# Minibinder substitutions against guanine deaminase from Marininema halotolerans

Target sequence: MYNHHYFLQLSIQIAIENVLQGQGGGPFGALIVKDGQIVSTGRNQVLPKHDPTAHAEIEVIRRTGKRFHSPNLNGCILYSSSEPCPMCLSAAYWAKISLIVFATNCWQIETFGWDDRYIYKQMCTPRQYRSIPSKQLNAPGMFTPFILWRQLYNGANYTN

Starting binder: GKEKEIERLEKLAKKTDDPKKIEKYGIQMAKLAGDSKQAIRTLKVFAKARENGLIPSEENVKAFAAASEIVEKSQ

Folding the sequences together gives this model.
């Protein structure tokens, strides 16, 4: 029987393989397990794909949703070689992941030059003081997409 | 000695696409590996097994972890 340590070690193995295969992928690996079975694996592909969102966790969540033909991954466990950054954590929430298991934490990876903690701090900062400025403006029709959604898809809701 | 046997196992792993045979060779290499270069060669053999569809055994995972620790100690 395989347990959390087995699957977590496999996520670390994927991270090591990603580095050793040398296409510029970051040192991160992930997998999704459901009912004790591996559903999908993923590796960091940010540099090879020129995609700042191509983290190992994002890759494996997307593959699993595609395999299930559903955005709902309830019952799945996400194993990640490193603690998910705010983007990947939010993606796990949207996917309804039931449990996250990880090895290195954000404090530990900071010593290797990965500063996920900066983004966590920004999310806790009031909007007007964040390093990326944002503005809210009122615009005609800004509620119309939500009104039309309710009317056309009466009672159907796949958000959250 | 050990390097010649590691070389032999590495060559055998290259000659086959059978992931269970590749895994077996990798486990044997891991038992012999004594330095970072030998450990990295071992990790690459395990990578080939997974590329060929292997779901790693518990013995594989332990051997992979042991080889990884050799690399960490050489820092």
């Amino acid at each position: 029987m395989y347990n959390h340590h087995y699957f977590l070690q496999l996520s670390i193995q994927i991270a090591i393989e990603n580095v050793l295969q040398g296409q510029g992928g970051g040192p991160f690996g992930a997998l999704i397990v459901k009912d004790g079975q591996i559903v999908s694996t993923g590796r960091n592909q940010v540099l090879p794909k020129h995609d700042p969102t191509a983290h190992a966790e994002i890759e494996v969540i997307r593959r699993t949703g595609k395999r299930f033909h559903s955005p709902n991954l309830n019952g799945c466990i996400l194993y990640s070689s490193s603690e998910p950054c705010p983007m990947c954590l939010s993606a796990a929430y949207w996917a309804k992941i039931s449990l996250i298991v990880f090895a290195t934490n954000c404090w530990q990876i900071e010593t290797f030059g990965w500063d996920d903690r900066y983004i966590y701090k920004q999310m806790c900062t009031p909007r007007q003081y964040r390093s990326i400025p944002s503005k809210q403006l009122n615009a005609p029709g800004m509620f119309t997409p939500f009104i039309l959604w309710r009317q056309l898809y009466n009672g159907a809701n796949y958000t959250n | 000695g050990k390097e010649k046997e590691i070389e032999r196992l590495e060559k055998l792993a290259k000659k086959t696409d059978d992931p269970k045979k590749i895994e077996k060779y990798g486990i044997q290499m891991a038992k012999l590996a004594g330095d970072s270069k030998q450990a990295i060669r071992t990790l690459k053999v395990f990578a080939k097994a997974r590329e060929n569809g292997l779901i790693p055994s518990e013995e594989n995972v332990k051997a992979f972890a042991a080889a990884s620790e050799i690399v960490e100690k050489s820092q």

Every structure and every verdict on binding came from a prediction of the interface, not from measurement.

## N to R at position 60, V to I at position 61

The calculation disfavored this candidate, so the starting binder remained the best design so far. In binder helix 4, N60 had grazed target Q13, and V61 had packed against target Y6 and Q9. The larger replacements may have crowded this patch, but no reliable pose emerged.

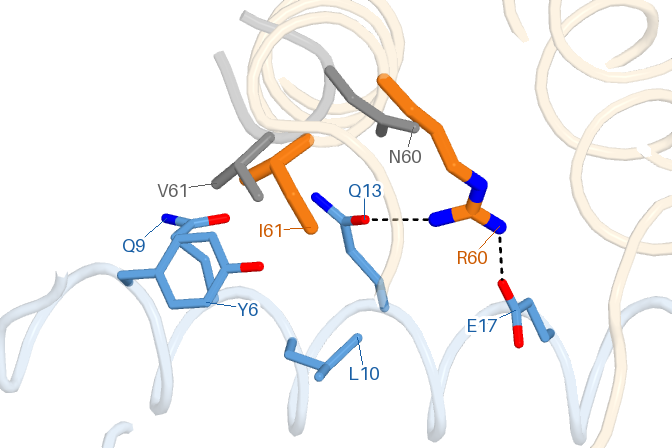
Substitutions at binder positions 60 and 61 near target Y6, Q9 and Q13, with old side chains gray, new ones orange and target residues blue. Each close-up shows one of several predicted models, with close polar atoms joined by dashes; the discussion ignores those that don't recur across predictions.

## A to K at position 47, E to Q at 51, E to Y at 58, A to Y at 65

The predicted effect was strongly negative. Binder A47, in helix 3, had rested against target E17, while the other positions made little or no contact. Two bulky tyrosines in helix 4 may have been hard to accommodate, though the uncertain placement left the cause open.

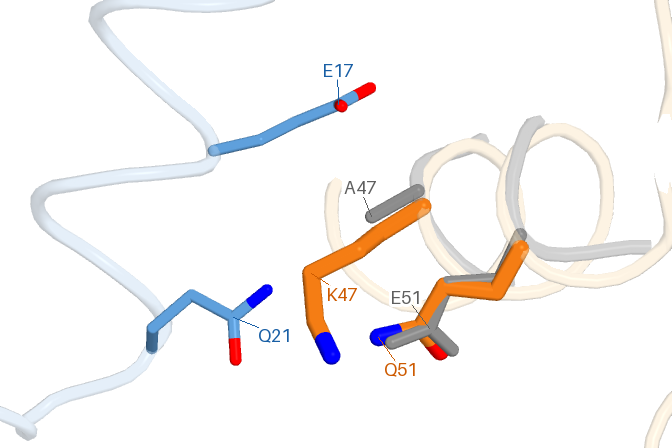
Substitutions at binder positions 47 and 51, with target E17 and Q21.

## K to F at position 44, R to N at 50, I to W at 55, F to Y at 64

This candidate was heavily disfavored and had no dependable pose. It altered binder K44, which had lain against target L20, and F64, which had covered target Q13 and I16. In helix 3, a short, neutral asparagine could not reproduce R50's salt bridge to target E17, one plausible cost.

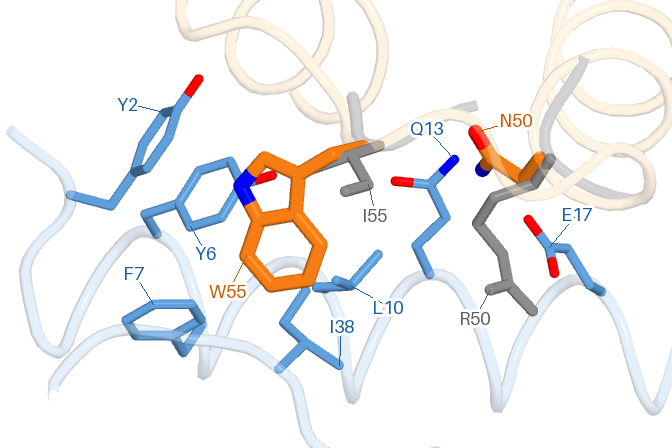
Substitutions at binder positions 50 and 55, overlaid on the earlier pose near target Y6, L10 and E17.

## F to Q at position 46, A to M at 47, V to I at 61, E to Q at 69

The calculation disfavored these substitutions and could not place the binder confidently. Binder F46 had only brushed target Q13 and E17, but its ring may have supported the fold. Isoleucine at 61 again appeared in a losing candidate without being tested alone.

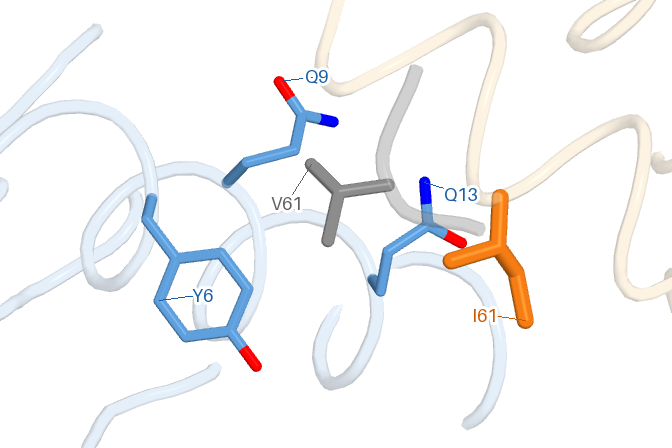
V to I at binder position 61, with target Y6, Q9 and Q13.

## F to L at position 46, E to A at 58

Here the predicted effect was negative. Binder E58, in helix 4, had just reached target M1 and Y2, and F46 was similarly marginal. Such light contacts did not explain the loss of a reliable pose.

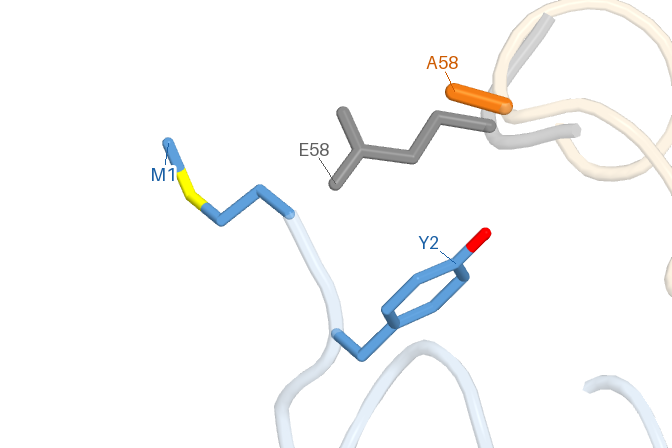
E to A at binder position 58, with target M1 and Y2.

## R to H at position 50, F to K at 64

The pair was strongly disfavored, with no trustworthy pose. Histidine, shorter and mostly neutral, was probably a poor stand-in for binder R50 opposite target E17. Lysine at 64 also put a charge where a ring had met the hydrophobic target I16.

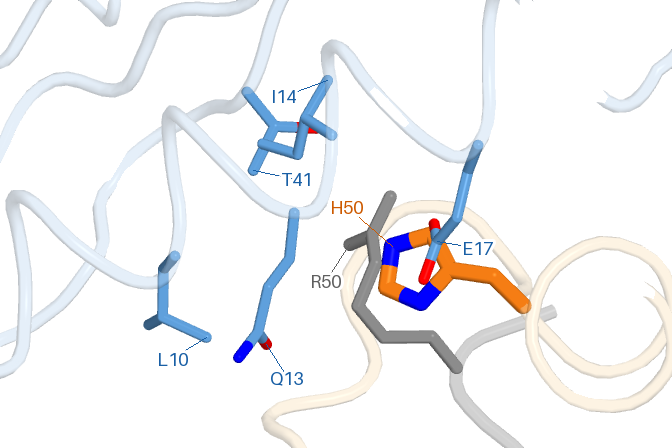
R to H at binder position 50, with target I14 and E17.

## L to M at position 43, A to K at 47

The calculation strongly favored this candidate, which became the best design so far. In binder helix 3, L43 had skimmed target I16 and L20, whereas the longer, flexible M43 packed against both. K47 kept the contact with target E17 and reached Q21, and binder F64 gained contact with target E17.

Better hydrophobic coverage and a positive charge near the target's glutamate could both have helped. The earlier loss involving K47 may have reflected its companion substitutions.

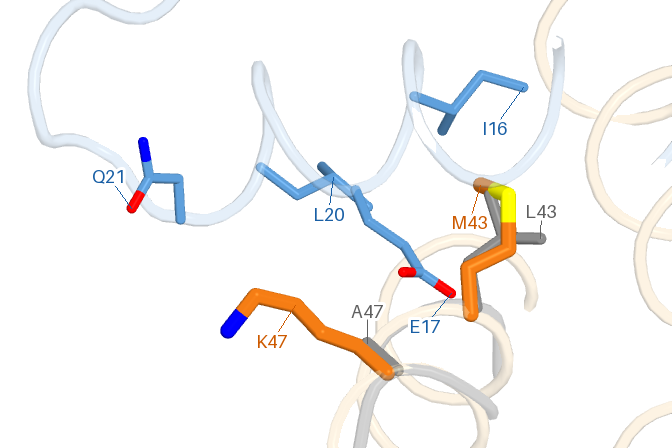
Substitutions at binder positions 43 and 47, with target I16, E17, L20 and Q21.

## I to R at position 55, F to H at 64

Against the new best design so far, the predicted effect was strongly negative. Binder loop residue I55 had lightly touched target Y6 and I38, whereas R55 hydrogen-bonded to target Q37. H64 retained target Q13 and I16 but lost E17. The new bond apparently did not offset the other changes.

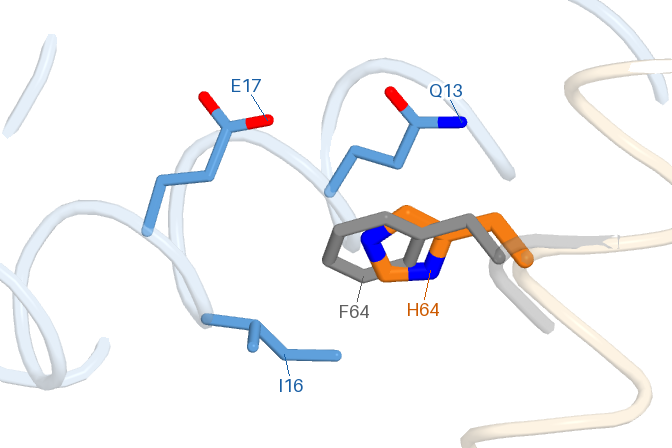
F to H at binder position 64, with target Q13, I16 and E17.

## F to V at position 46, K to R at 47, R to V at 50, I to F at 55

These substitutions were sharply disfavored, and placement became uncertain. Arginine preserved the charge of binder K47, but valine at 50 could not form the salt bridge to target E17, a likely contributor.

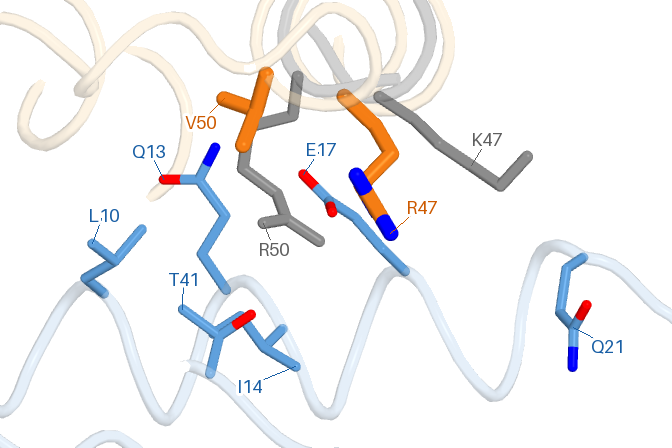
Substitutions at binder positions 47 and 50, overlaid on the earlier pose near target E17 and Q21.

## M to L at position 43, R to L at 50, E to V at 58, F to T at 64

A large negative effect was predicted, without a credible pose. Every replaced binder residue had been in contact: M43 with target I16 and L20, R50 with target E17, E58 with target Y2, and F64 around target Q13. Lost charge and shorter reach probably both mattered.

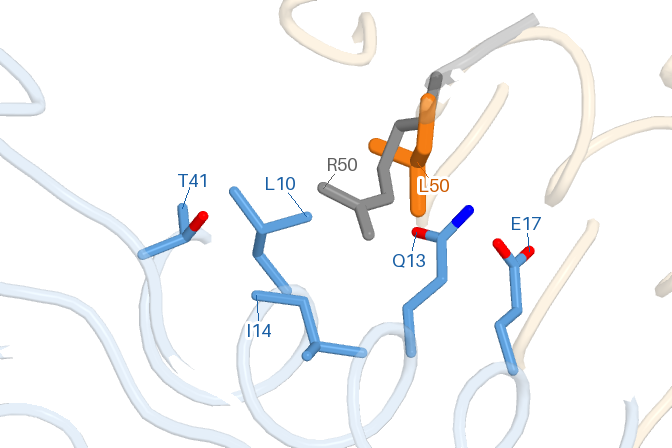
R to L at binder position 50, with target I14 and E17.

## P to L at position 56, S to L at 57

The calculation heavily disfavored this pair and found no reliable pose. In the loop between binder helices 3 and 4, P56 had packed against target L10 and made a backbone hydrogen bond to target Y6, while S57 made only glancing contact. Proline's rigidity may have kept that backbone aligned.

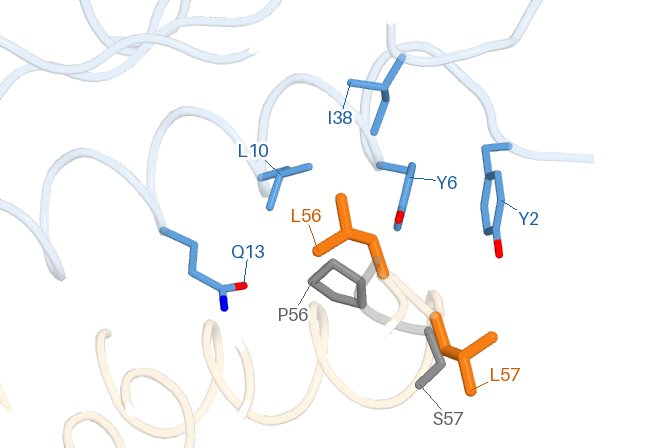
Substitutions at binder positions 56 and 57, with target Y2, Y6 and L10.

## F to Y at position 46, R to V at 50, P to N at 56, F to T at 64

The predicted effect was again strongly negative. The binder gave up the arginine facing target E17, the proline against target L10 and the ring over target I16. Any of these might have left its placement unresolved.

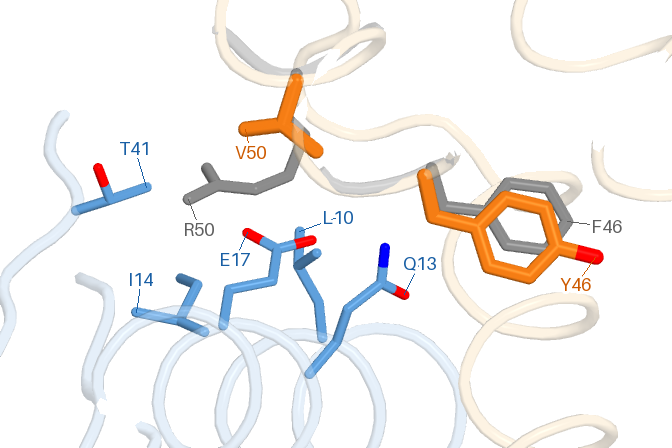
Substitutions at binder positions 46 and 50, overlaid on the earlier pose near target Q13 and E17.

## F to L at position 46, R to D at 50

This candidate was strongly disfavored and lacked a dependable pose. Aspartate reversed the charge at binder position 50, probably turning attraction to target E17 into repulsion, although L46 may have shared the blame.

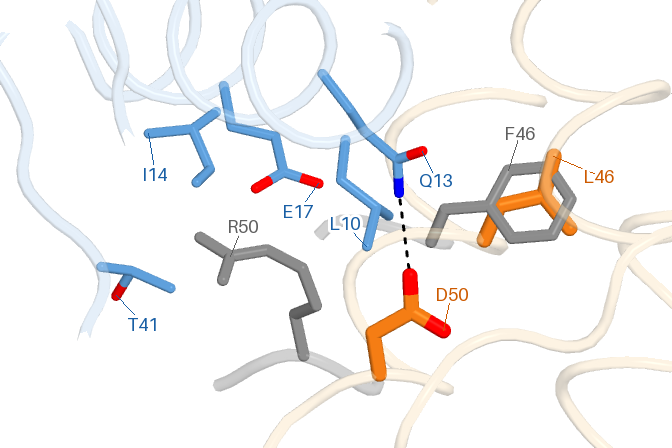
Substitutions at binder positions 46 and 50, with target Q13, I14 and E17.

## M to F at position 43, K to R at 44, P to S at 56, S to W at 57

The calculation disfavored these by a wide margin, yielding no convincing placement. A rigid ring may have fitted target I16 and L20 less well than binder M43 had. The loop beside target Y6 also lost its proline and gained a bulky tryptophan.

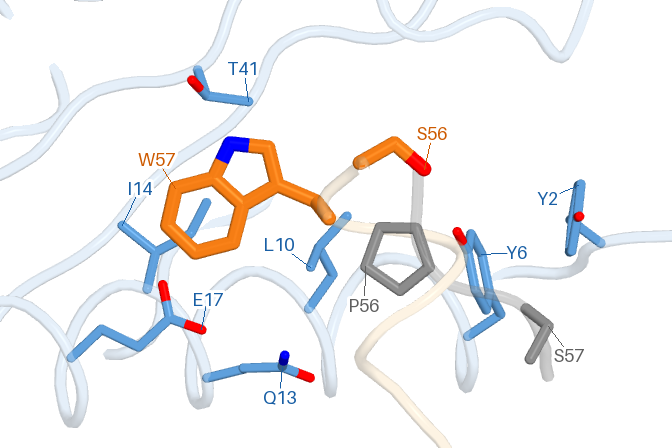
Substitutions at binder positions 56 and 57, overlaid on the earlier pose near target Y6 and L10.

## L to A at position 32, D to S at 35, F to H at 64, S to A at 68

The predicted effect was positive, making this the best design so far. Binder H64 packed against target Q13 and I16, as F64 had, and now hydrogen-bonded to target E17. Binder N60 gained a hydrogen bond to target Q13 and E58 gained packing against target Y6. R50 lost its packing against target E17 but kept the salt bridge.

Binder positions 32 (helix 2) and 35 (a loop) made no steady target contact, and 68 (helix 4) still only grazed target I16. A polar ring plausibly suited this partly polar patch, but H64 had earlier lost alongside R55, without this bond, so its benefit remained uncertain.

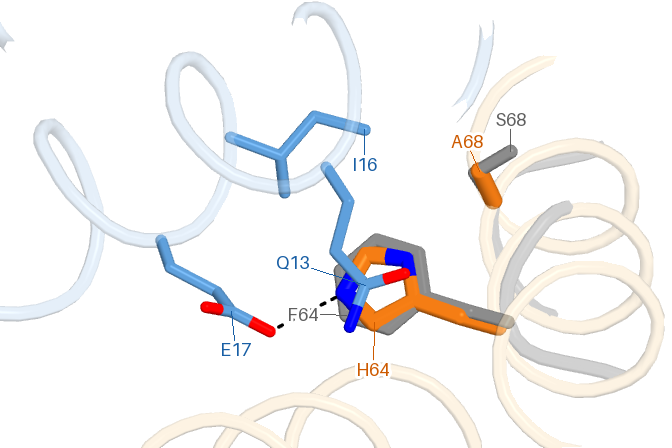
Substitutions at binder positions 64 and 68, with target Q13, I16 and E17.

## K to M at position 44, K to N at 47

Compared with that design, this candidate was strongly disfavored and could not be placed reliably. Binder K44 had only brushed target L20, but K47 had lain along target E17 and Q21. Losing its reach, and positive charge from helix 3, may explain the result.

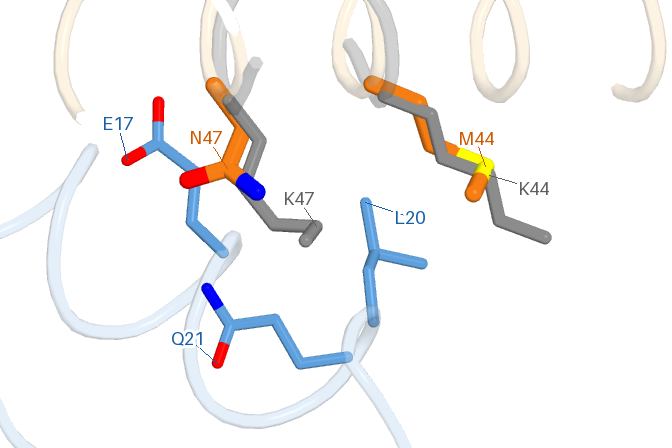
Substitutions at binder positions 44 and 47, with target E17, L20 and Q21.

## I to K at position 40, K to N at 47, P to Y at 56, H to S at 64

The calculation predicted a large negative effect and no firm pose. Binder I40, in helix 3, had been peripheral, near target L20. Likelier costs were losing the loop proline and shortening two binder side chains that had met target E17.

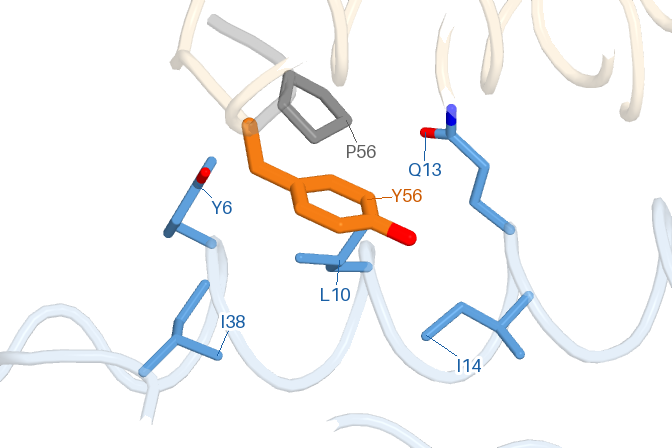
P to Y at binder position 56, overlaid on the earlier pose near target Y6 and L10.

## F to W at position 46, E to D at 58

Both substitutions were conservative, yet the pair was heavily disfavored, with no reliable pose. Binder E58 had hydrogen-bonded to target N3 and packed against target Y6. Aspartate may have fallen short, or the larger W46 may have disturbed helix 3.

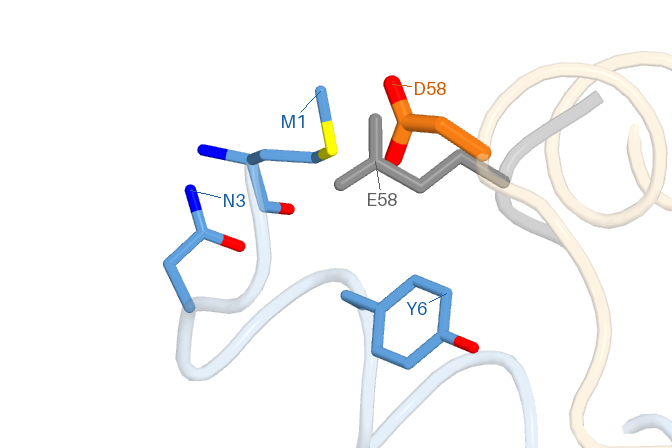
E to D at binder position 58, with target M1, N3 and Y6.

## The final design

The best design overall carried M43, K47, A32, S35, H64 and A68. The calculation strongly favored it over the starting binder and modelled its interface confidently.

Final binder: GKEKEIERLEKLAKKTDDPKKIEKYGIQMAKAAGSSKQAIRTMKVFKKARENGLIPSEENVKAHAAAAEIVEKSQ

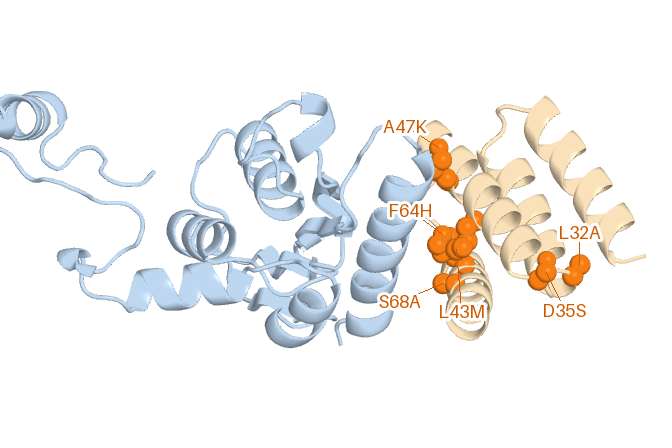
The final complex, with the target pale blue, the binder pale orange and side chains that differ from the start as orange spheres.

## What the predictions favored

The predictions favored a binder covering the target helix from Y6 to Q21. Around target E17, they favored long, positive side chains at binder positions 47 and 50, and a ring at 64, finally a hydrogen-bonding histidine. Flexible, hydrophobic M43 covered target I16.

Further along, binder P56 met target Y6 and L10, compact V61 and A65 packed against target Q9, and polar E58 and N60 hydrogen-bonded to target N3 and Q13, respectively.

Changes to avoid included replacing binder R50, P56, E58 or even the lightly contacting F46, removing the ring at 64, and shortening K47. Every such candidate was disfavored, although substitutions always came in groups, so these position-by-position preferences remained inferences.